The target is GroES, the co-chaperonin that caps the GroEL folding chamber in bacteria. The sequence used here may be one domain of it.

Target, GroES: MNIKPLADRVLILPAPAEEKTIGGIIIPDTAKEKPLKGEVVAVGHGTKDEEMVLKVGDTVLYGKYAGTELEVEGTKYLIMRQSDVLAILG

The site on the target is mostly β-strand: Leu11, Leu13, Pro14, Lys37 to Ala42, Gly57, Thr59, Val72, Thr75 and Tyr77. Loop residues Met1, Asn2, Ile3, Ala15, Pro16, Val56 and Glu73 fill in around them. It is largely greasy, with charge at Lys37, Glu39 and Glu73. The binder is a nanobody, numbered sequentially along the chain shown.

Starting binder, the first parent: EVQLVESGGGLVQPGGSLRLSCAASGRTDSILRMGWFRQAPGKGRELVASIGLRSGITYYPDSVEGRFTISRDNAKRMVYLQMNSLRAEDTAVYYCAAGSSAIVPEDYDYWGQGTQVTVSS

The predicted pose of the binder on its target:
Amino acid sequence: MNIKPLADRVLILPAPAEEKTIGGIIIPDTAKEKPLKGEVVAVGHGTKDEEMVLKVGDTVLYGKYAGTELEVEGTKYLIMRQSDVLAILG
Amino acid sequence: EVQLVESGGGLVQPGGSLRLSCAASGRTDSILRMGWFRQAPGKGRELVASIGLRSGITYYPDSVEGRFTISRDNAKRMVYLQMNSLRAEDTAVYYCAAGSSAIVPEDYDYWGQGTQVTVSS
Repeated sequence: MNIKPLADRVLILPAPAEEKTIGGIIIPDTAKEKPLKGEVVAVGHGTKDEEMVLKVGDTVLYGKYAGTELEVEGTKYLIMRQSDVLAILG
Repeated sequence: EVQLVESGGGLVQPGGSLRLSCAASGRTDSILRMGWFRQAPGKGRELVASIGLRSGITYYPDSVEGRFTISRDNAKRMVYLQMNSLRAEDTAVYYCAAGSSAIVPEDYDYWGQGTQVTVSS
């Protein structure tokens, strides 16, 4: 089953969070506030007020709390509005 | 068309490791994502790893618990699955799959023939 985002929404596959432990189990607080990376896997058609500029295959940055988590057949995604995406990488 | 050929399956003891390989050939320019699926007897196909070919972004379901690593060699048109700390429940036929934007099995356009992995003492 395909998920087709409506309007100006996009479907994001989050990159894995990188965990680093050096000499112990300590995660720096500053890592909590960095934007997260993901891949756009589906896009909506946009609206007349918000043209869809994200494309499938784009690597993007988004905020840690952006979007709504979805799980489809064991795979976890985020769905969010295009305006919640901070930047396209590369 | 795209052809996918898996190799590297076999019999291994619990706790052991295997490395699966998938060779891609043909018209691969439209492929955005490749992945590995497995199918145990009497069950549906389950994604175990995928990698975006442009982004490098990997995905692993919780069921593999960090034991598997997917990687790609673009120059050789190869995708690999390193499986460590294997358990009896990992026994399955493993399939390589490729698609333009698909994440679920029905959205992958191309599939290999499968390679058997058996974890048994």

Every structure and every binding outcome on this page comes from a prediction model; none is a measurement.

In the starting model, binder Leu32 (CDR1) sits against target Val56, and binder Arg33 forms a salt bridge with target Glu39. In CDR2, binder Ser55 hydrogen-bonds to Glu39, Ile57 covers target Ala15 and Lys37 to Glu39, and Tyr59 reaches target Leu13 and Thr75. In CDR3, binder Ile103 lies on target Val41, Thr75 and Tyr77, while binder Glu106 sits near target Glu73, a like charge.

The first mutant carries three changes to the binder: Ile57 to His in CDR2, with Val104 to Phe and Asp107 to Gln in CDR3. Ile57 has the broad contact described above; Val104 lightly touches target Met1, Val72, Glu73 and Tyr77, and Asp107 grazes Met1 and Asn2. The predicted outcome for binding is a decline, so the parent stays. The model doesn't settle on a reliable placement, so there are no new contacts to read. Swapping greasy Ile57 for a more polar His may contribute, but the three changes can't be separated.

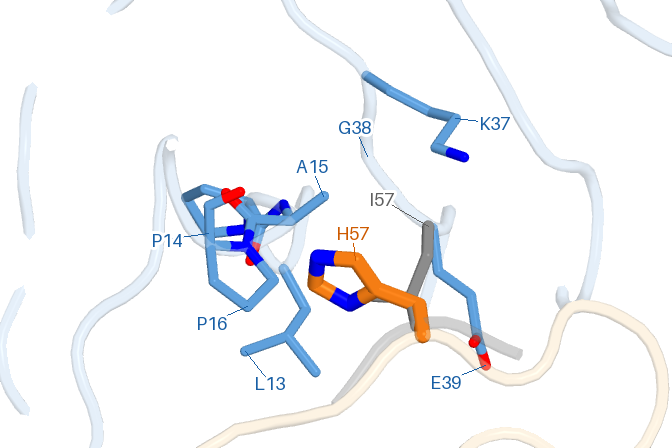
Binder Ile57 to His, laid onto the parent's pose, near target Leu13 to Pro16 and Lys37 to Glu39; old side chain gray, new one orange, target residues blue. Only one of the repeated predictions is pictured each time, with dashes for its possible hydrogen bonds; a bond that most other predictions lack is treated as absent in the text.

The next mutant changes Ser101 to Asn in CDR3. Ser101 makes only light contact with target Val41 and Val56. When Asn101 is introduced, the complex with the target is predicted to be no different, and the parent is kept. Asn101 still only brushes Val41, which fits a small polar swap at the edge of the contact.

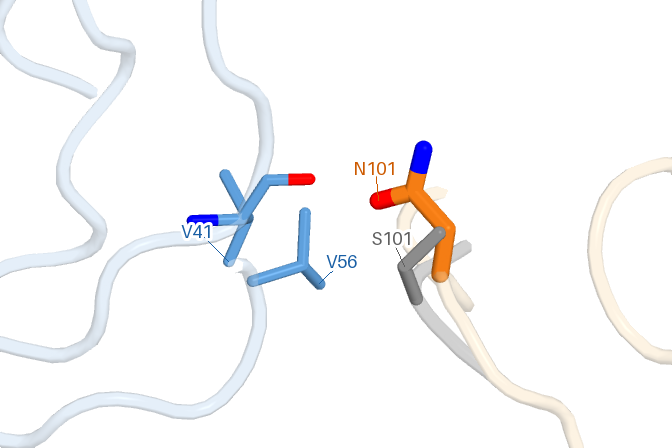
Binder Ser101 to Asn beside target Val41 and Val56.

Three changes come together next: Gly52 to Val and Tyr59 to Phe in CDR2, and Asp107 to Arg in CDR3. Gly52 just meets target Glu39. Tyr59 lies against target Leu13 and Thr75, and its side chain hydrogen-bonds to the backbone of Gly74. Asp107 lightly touches target Met1 and Asn2. The binder bearing all three is predicted to stick to the target worse than the parent, which stays in place. No dependable pose comes out. Phe lacks the hydroxyl behind Tyr59's hydrogen bond, but that loss is only one candidate among three changes.

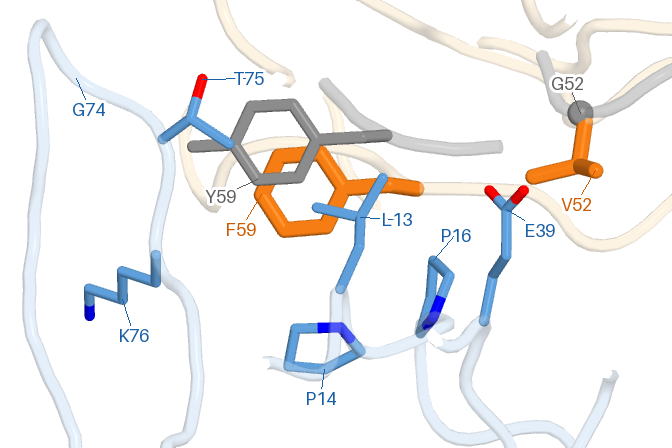
Binder Tyr59 to Phe and Gly52 to Val, near target Leu13, Pro14, Pro16, Glu39 and Gly74 to Lys76.

In CDR2, Thr58 becomes Ala. Thr58 has a single slight contact, with target Pro16. I'd call Thr58 to Ala neutral for binding the target, as far as the prediction goes, and it isn't carried forward. Ala58 keeps the same slight touch on Pro16, so the Thr hydroxyl probably contributes little here.

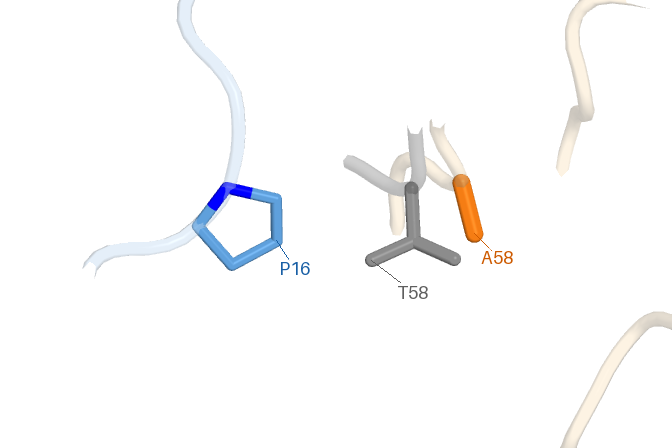
Binder Thr58 to Ala at target Pro16.

Gly52 and Asp107 are changed again, this time to Ser and Val. As before, Gly52 sits lightly by target Glu39, and Asp107 by target Met1 and Asn2. Gly52 to Ser with Asp107 to Val in the binder: likely a poorer binder than the parent, by prediction, so the parent remains. The complex isn't modelled with confidence, and the contacts don't show which change matters.

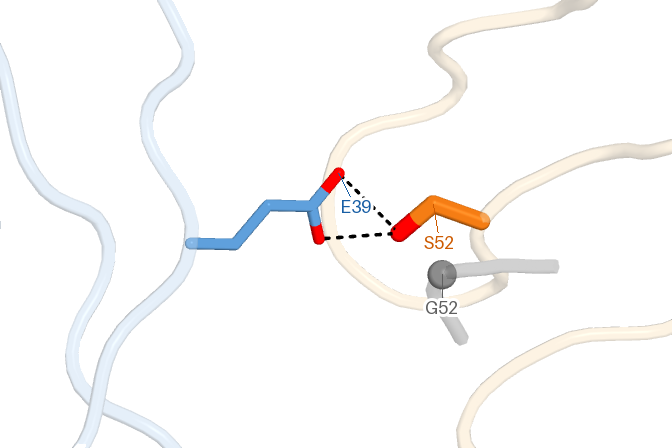
Binder Gly52 to Ser near target Glu39.

Next comes a single change in CDR2, Tyr59 to Ala. It removes the large ring that rests on target Leu13 and Thr75, along with the side-chain hydrogen bond to the Gly74 backbone. Once the Ala59 variant is adopted, the binder is predicted to bind the target more tightly, and it becomes the new parent. Ala59 keeps contact with Leu13. Elsewhere, binder Arg33 now lies on target Glu39, Ile57 reaches Leu13, and Ile103 reaches Val72. The smaller side chain may let its neighbors settle closer.

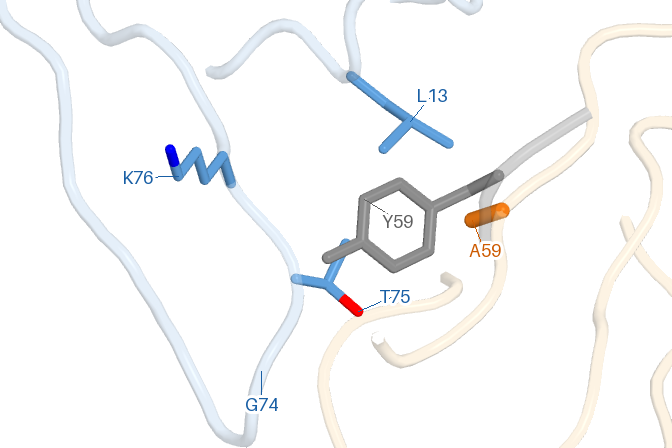
Binder Tyr59 to Ala, near target Leu13 and Gly74 to Lys76.

With Ala59 in the parent, binder Ile57 covers target Leu13, Ala15, Gly38 and Glu39. A change is made to the binder: Ile57 to Pro. The predicted outcome for binding is a large decline, and the parent stays. The model offers no trustworthy pose. Pro is smaller than Ile and restricts the backbone, so both the greasy cover and the shape of CDR2 may suffer.

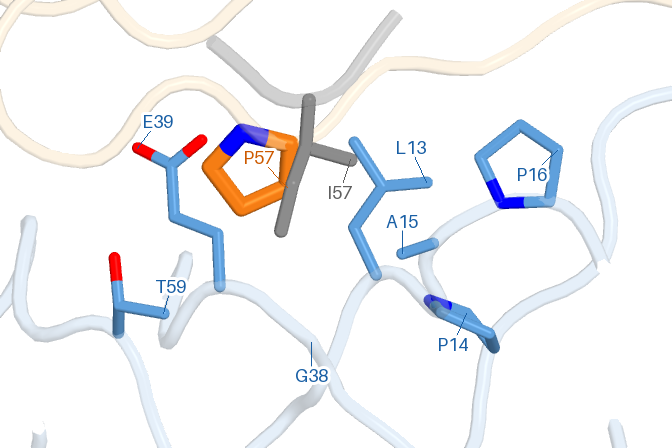
Binder Ile57 to Pro, near target Leu13 to Pro16, Gly38, Glu39 and Thr59.

In CDR3, Ile103 becomes Met. In this parent Ile103 rests on target Val72 and Tyr77. When Met103 is introduced, the complex with the target is predicted to be no different, and the parent is kept. Met103 holds Tyr77 and adds target Asn2, Ile3 and Leu11, but loses Val72. One greasy side chain replaces another, which may be why the extra contacts bring no predicted gain.

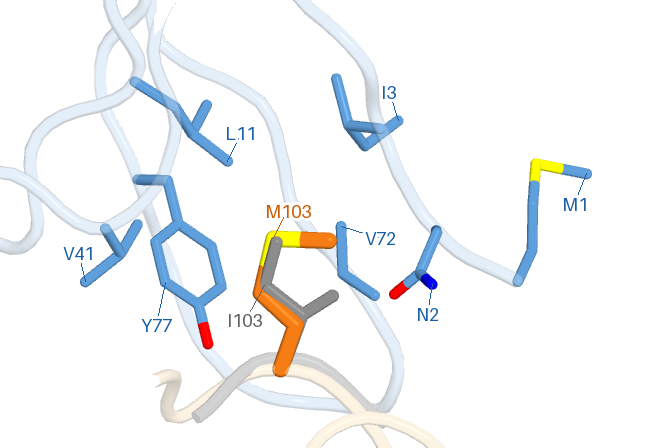
Binder Ile103 to Met, near target Met1 to Ile3, Leu11, Val41, Val72 and Tyr77.

Three CDR3 changes follow in one mutant: Ser101 to Asn, Ile103 to Gln and Pro105 to Asn. Ser101 lightly touches target Val41, Ile103 covers Val72 and Tyr77, and Pro105 has no steady contact. The binder bearing these changes is predicted to stick to the target far better than the parent, and it becomes the new one. The pose shifts. Gln103 now lies on target Asn2 and Ile3, and its side chain hydrogen-bonds to the Ile3 backbone. Asn105 contacts target Glu73 and hydrogen-bonds to Thr75, while unchanged Val104 moves onto Leu13, Thr75 and Tyr77. Arg33 and Ala59 give up their contacts with Glu39 and Leu13. The new polar side chains probably help by finding partners, though the credit is shared. Asn101 alone was neutral in the starting binder.

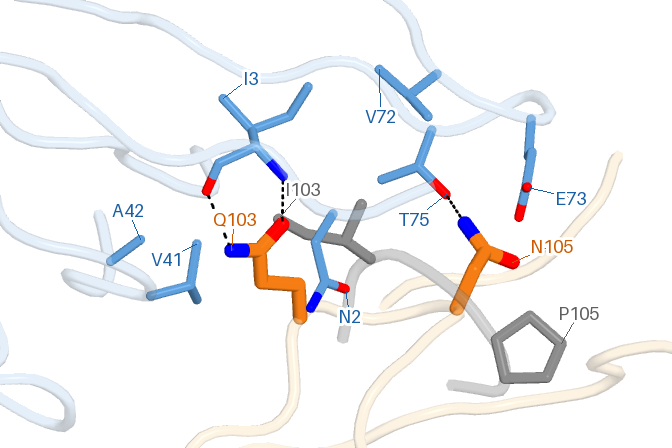
Binder Ile103 to Gln and Pro105 to Asn, near target Asn2, Ile3, Val41, Ala42, Val72, Glu73 and Thr75.

In CDR1, Leu32 becomes Gln. Leu32 rests on target Val56. I'd call Leu32 to Gln a loser for binding the target, on the prediction, and the parent stays. Gln32 still contacts Val56 and adds target Gly57, and nearby binder Arg54 gains a salt bridge with target Asp58. A polar side chain probably suits Val56 less well than Leu does, and the added contacts don't make up for it.

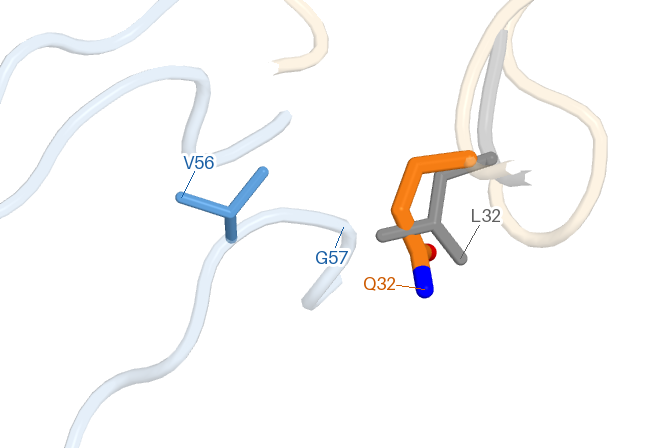
Binder Leu32 to Gln at target Val56 and Gly57.

The next mutant combines Arg54 to Asn in CDR2 with Ala102 to Leu and Gln103 to Asp in CDR3. Arg54 grazes target Gly57 and Thr59, and Ala102 grazes Val41. Gln103 holds target Asn2 and Ile3, including the hydrogen bond to the Ile3 backbone. Arg54 to Asn, Ala102 to Leu and Gln103 to Asp in the binder: likely a far poorer binder than the parent, by prediction, so none is kept. The pose is unreliable. Asp is shorter than Gln and charged, so it may fail to replace Gln103's contacts, but the changes can't be told apart.

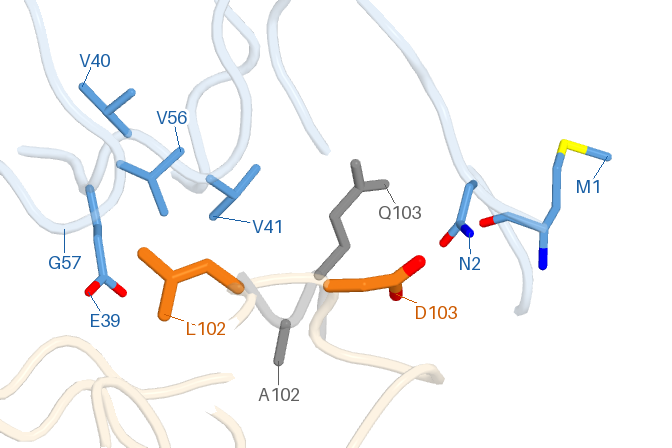
Binder Gln103 to Asp and Ala102 to Leu, near target Met1, Asn2, Glu39 to Val41, Val56 and Gly57.

Met34 in CDR1 becomes Val, and Glu106 in CDR3 becomes Ala. Met34 has no steady contact with the target. Glu106 lies on target Met1 and hydrogen-bonds to its backbone, but sits close to the like charge of target Glu73. Once the Val34 and Ala106 variant is adopted, the binder is predicted to bind the target more tightly, and it is the new parent. Ala106 only skims target Met1 and Asn2, while binder Asn105 gains a backbone-to-backbone hydrogen bond with Met1 and a side-chain one to the Val72 backbone. Val104 loses its side-chain contact with Tyr77. Removing the repulsion from Glu73 is the likely reason, although Val34 can't be ruled out.

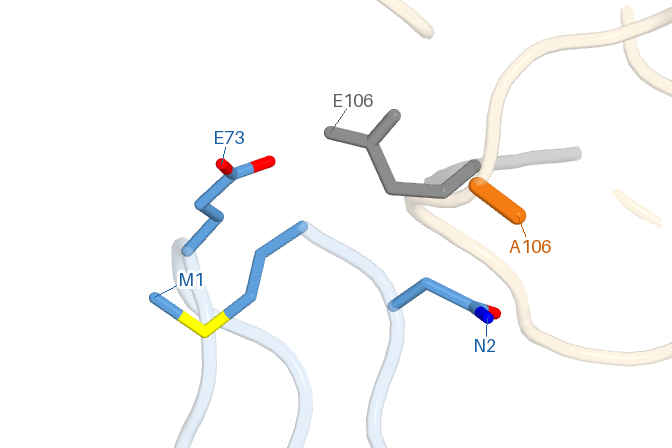
Binder Glu106 to Ala, near target Met1, Asn2 and Glu73.

Now Gln103 goes to Ile and Val104 to Pro. In this parent, Gln103 hydrogen-bonds to target Asn2 and to the Ile3 backbone, and also covers Leu11 and Val41. Val104 sits on target Leu13 and Thr75, with a hydrogen bond from its backbone to Tyr77. A change is made to the binder, both at once, and the predicted outcome for binding is a decline; the parent stays. Ile103 keeps only Val41 and adds Tyr77, and Pro104 holds Leu13 and Tyr77. Asn101 loses its hydrogen bond to target Asn2, and Asn105 loses those to Met1 and the Val72 backbone. Lost polar contacts probably explain much of this, with the two changes still entangled.

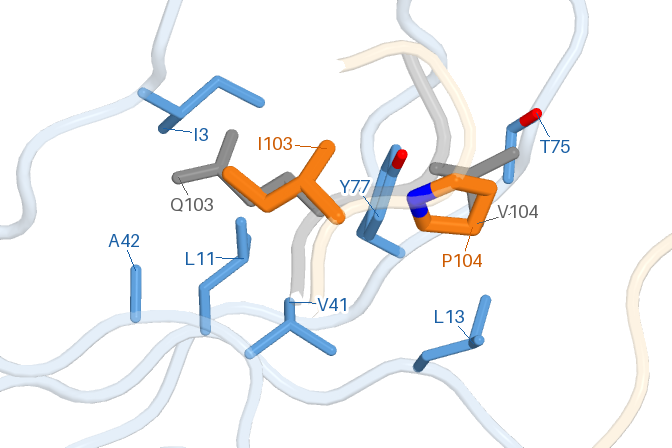
Binder Gln103 to Ile and Val104 to Pro, near target Ile3, Leu11, Leu13, Val41, Ala42, Thr75 and Tyr77.

Gln103 to Ile is then made alone, against the same polar and greasy contacts. When it is introduced, the complex with the target is predicted to be weaker, and Gln103 stays. Ile103 still covers target Ile3, Leu11 and Val41, but can't form Gln's side-chain hydrogen bonds. Asn105 also loses its bonds to Thr75 and the Val72 backbone. This isolates a preference for Gln over Ile in this parent, probably through polar contacts.

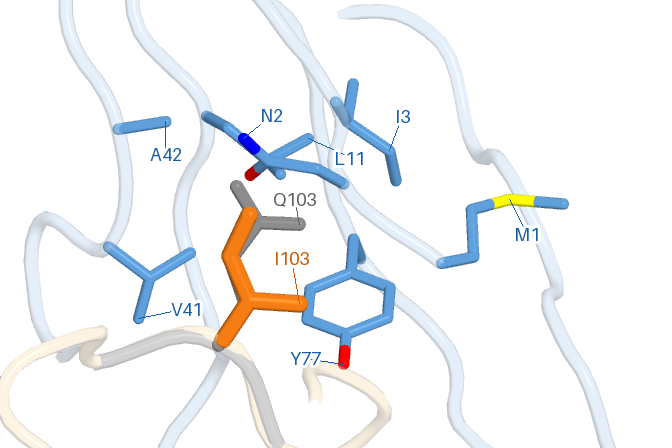
Binder Gln103 to Ile, near target Met1 to Ile3, Leu11, Val41, Ala42 and Tyr77.

Three neighbors in CDR3 change next: Val104 to Phe, Asn105 to Lys and Ala106 to Asp. Val104 holds target Leu13, Thr75 and Tyr77; Asn105 bonds to Met1, Thr75 and the Val72 backbone and lies on Glu73; Ala106 skims Met1 and Asn2. The binder bearing all three is predicted to stick to the target far worse than the parent, which is kept. Phe104 spreads over target Met1, Asn2, Ile3, Val72 and Tyr77, but Lys105 finds no steady contact and Asp106 only brushes Asn2. Losing Asn105's hydrogen bonds is a likely part of the cost.

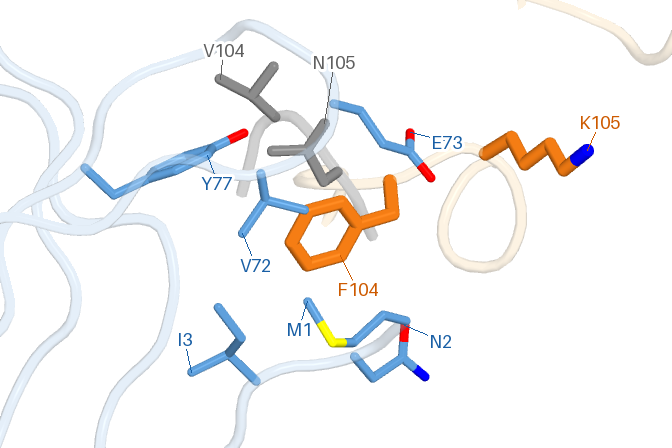
Binder Val104 to Phe and Asn105 to Lys, with the old binder laid onto the new pose, near target Met1 to Ile3, Val72, Glu73 and Tyr77.

Ser55 in CDR2 becomes Tyr, and Ala102 in CDR3 becomes Asn. Ser55 contacts and hydrogen-bonds to target Glu39, and Ala102 rests on target Val41. I'd call Ser55 to Tyr with Ala102 to Asn a heavy loser for binding the target, as predicted, and the parent stays. With no firm pose, the cause is open. Bulk at 55 and polarity beside Val41 are both plausible.

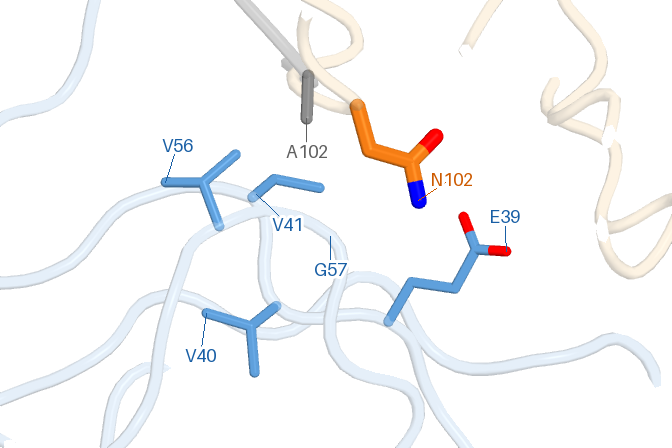
Binder Ala102 to Asn, near target Glu39 to Val41, Val56 and Gly57.

The next mutant takes Gly52 to Phe and Thr58 to Ile in CDR2, and Ala106 to Arg in CDR3. All three old residues have only slight contacts: Gly52 with target Glu39, Thr58 with Pro16, and Ala106 with Met1 and Asn2. Gly52 to Phe, Thr58 to Ile and Ala106 to Arg in the binder: likely a far poorer binder than the parent, by prediction, so the parent stays. The modelled pose can't be relied on. All three side chains are larger than those they replace, and crowding is a reasonable guess.

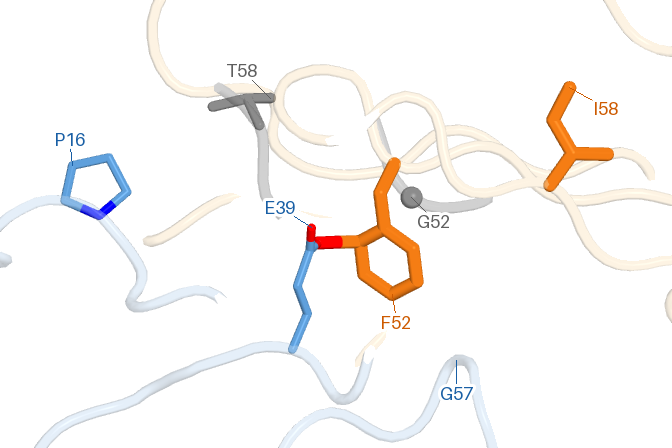
Binder Gly52 to Phe and Thr58 to Ile, near target Pro16, Glu39 and Gly57.

Last, Ala102 becomes Val and Gln103 becomes Tyr. Ala102 rests on target Val41, and Gln103 makes its hydrogen bonds to Asn2 and the Ile3 backbone while covering Leu11 and Val41. Once the Val102 and Tyr103 variant is adopted, the binder is predicted to bind the target much more loosely, and the parent is kept. Val102 touches more, reaching Glu39, Val41 and Val56, and Tyr103 keeps the Ile3 backbone bond but not the one to Asn2. Leu32 comes off Val56, and Asn105 loses its backbone bond with Met1. The added bulk probably disturbs these neighbors.

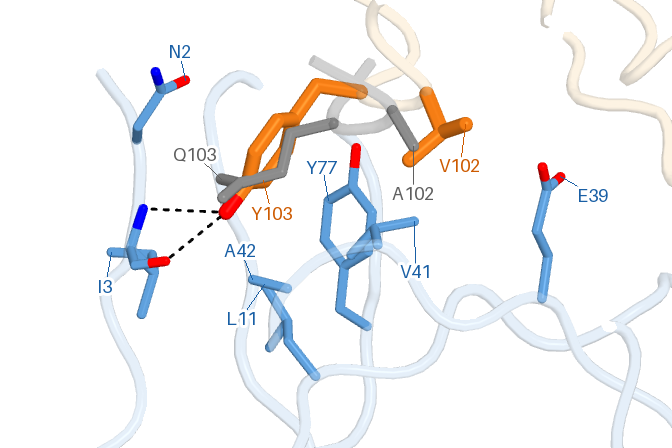
Binder Gln103 to Tyr and Ala102 to Val, near target Asn2, Ile3, Leu11, Glu39, Val41, Ala42 and Tyr77.

The best design overall is therefore the parent set by Met34 to Val and Glu106 to Ala, which also carries Ala59, Asn101, Gln103 and Asn105. It is predicted to bind far better than the starting binder.

Final binder: EVQLVESGGGLVQPGGSLRLSCAASGRTDSILRVGWFRQAPGKGRELVASIGLRSGITAYPDSVEGRFTISRDNAKRMVYLQMNSLRAEDTAVYYCAAGSNAQVNADYDYWGQGTQVTVSS

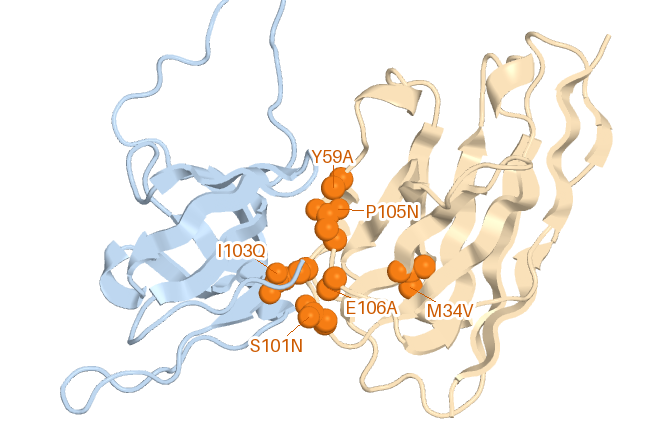
The whole final complex, target pale blue and binder pale orange, with side chains that differ from the start as orange spheres.

What this target wants, as far as the predictions favor anything, is a greasy base with well-placed polar groups in CDR3. Leu32 suits target Val56 better than Gln does. Ile57 should stay greasy: Pro alone is heavily disfavored, and His fails in company. Arg33 and Ser55 pair with target Glu39; Arg33 is never tested, and Ser55 only alongside another change. At 59, small Ala is favored over Tyr.

In CDR3, Gln103 is the best-supported choice, since reverting it to Ile alone weakens the prediction. Asn105 offers hydrogen bonds along Met1, Val72 and Thr75, and Lys there appears only in a poor combination. Val104 fills the greasy patch at Leu13 and Thr75, while Phe and Pro appear only in losing groups. Ala102 is best left small, as Leu, Asn and Val all fall in mutants with large predicted losses. At 106, uncharged Ala near target Glu73 looks better than Glu, and Asp and Arg both sit in losing sets, though none of these is tested alone.

Avoid replacing Gly52 or Asp107 without a separate test: every mutant that changes either is predicted to be worse, but always with other changes aboard. Thr58 tolerates Ala. More contact isn't a goal in itself here, since Met103, Gln32 and Val102 all add contacts without a predicted gain.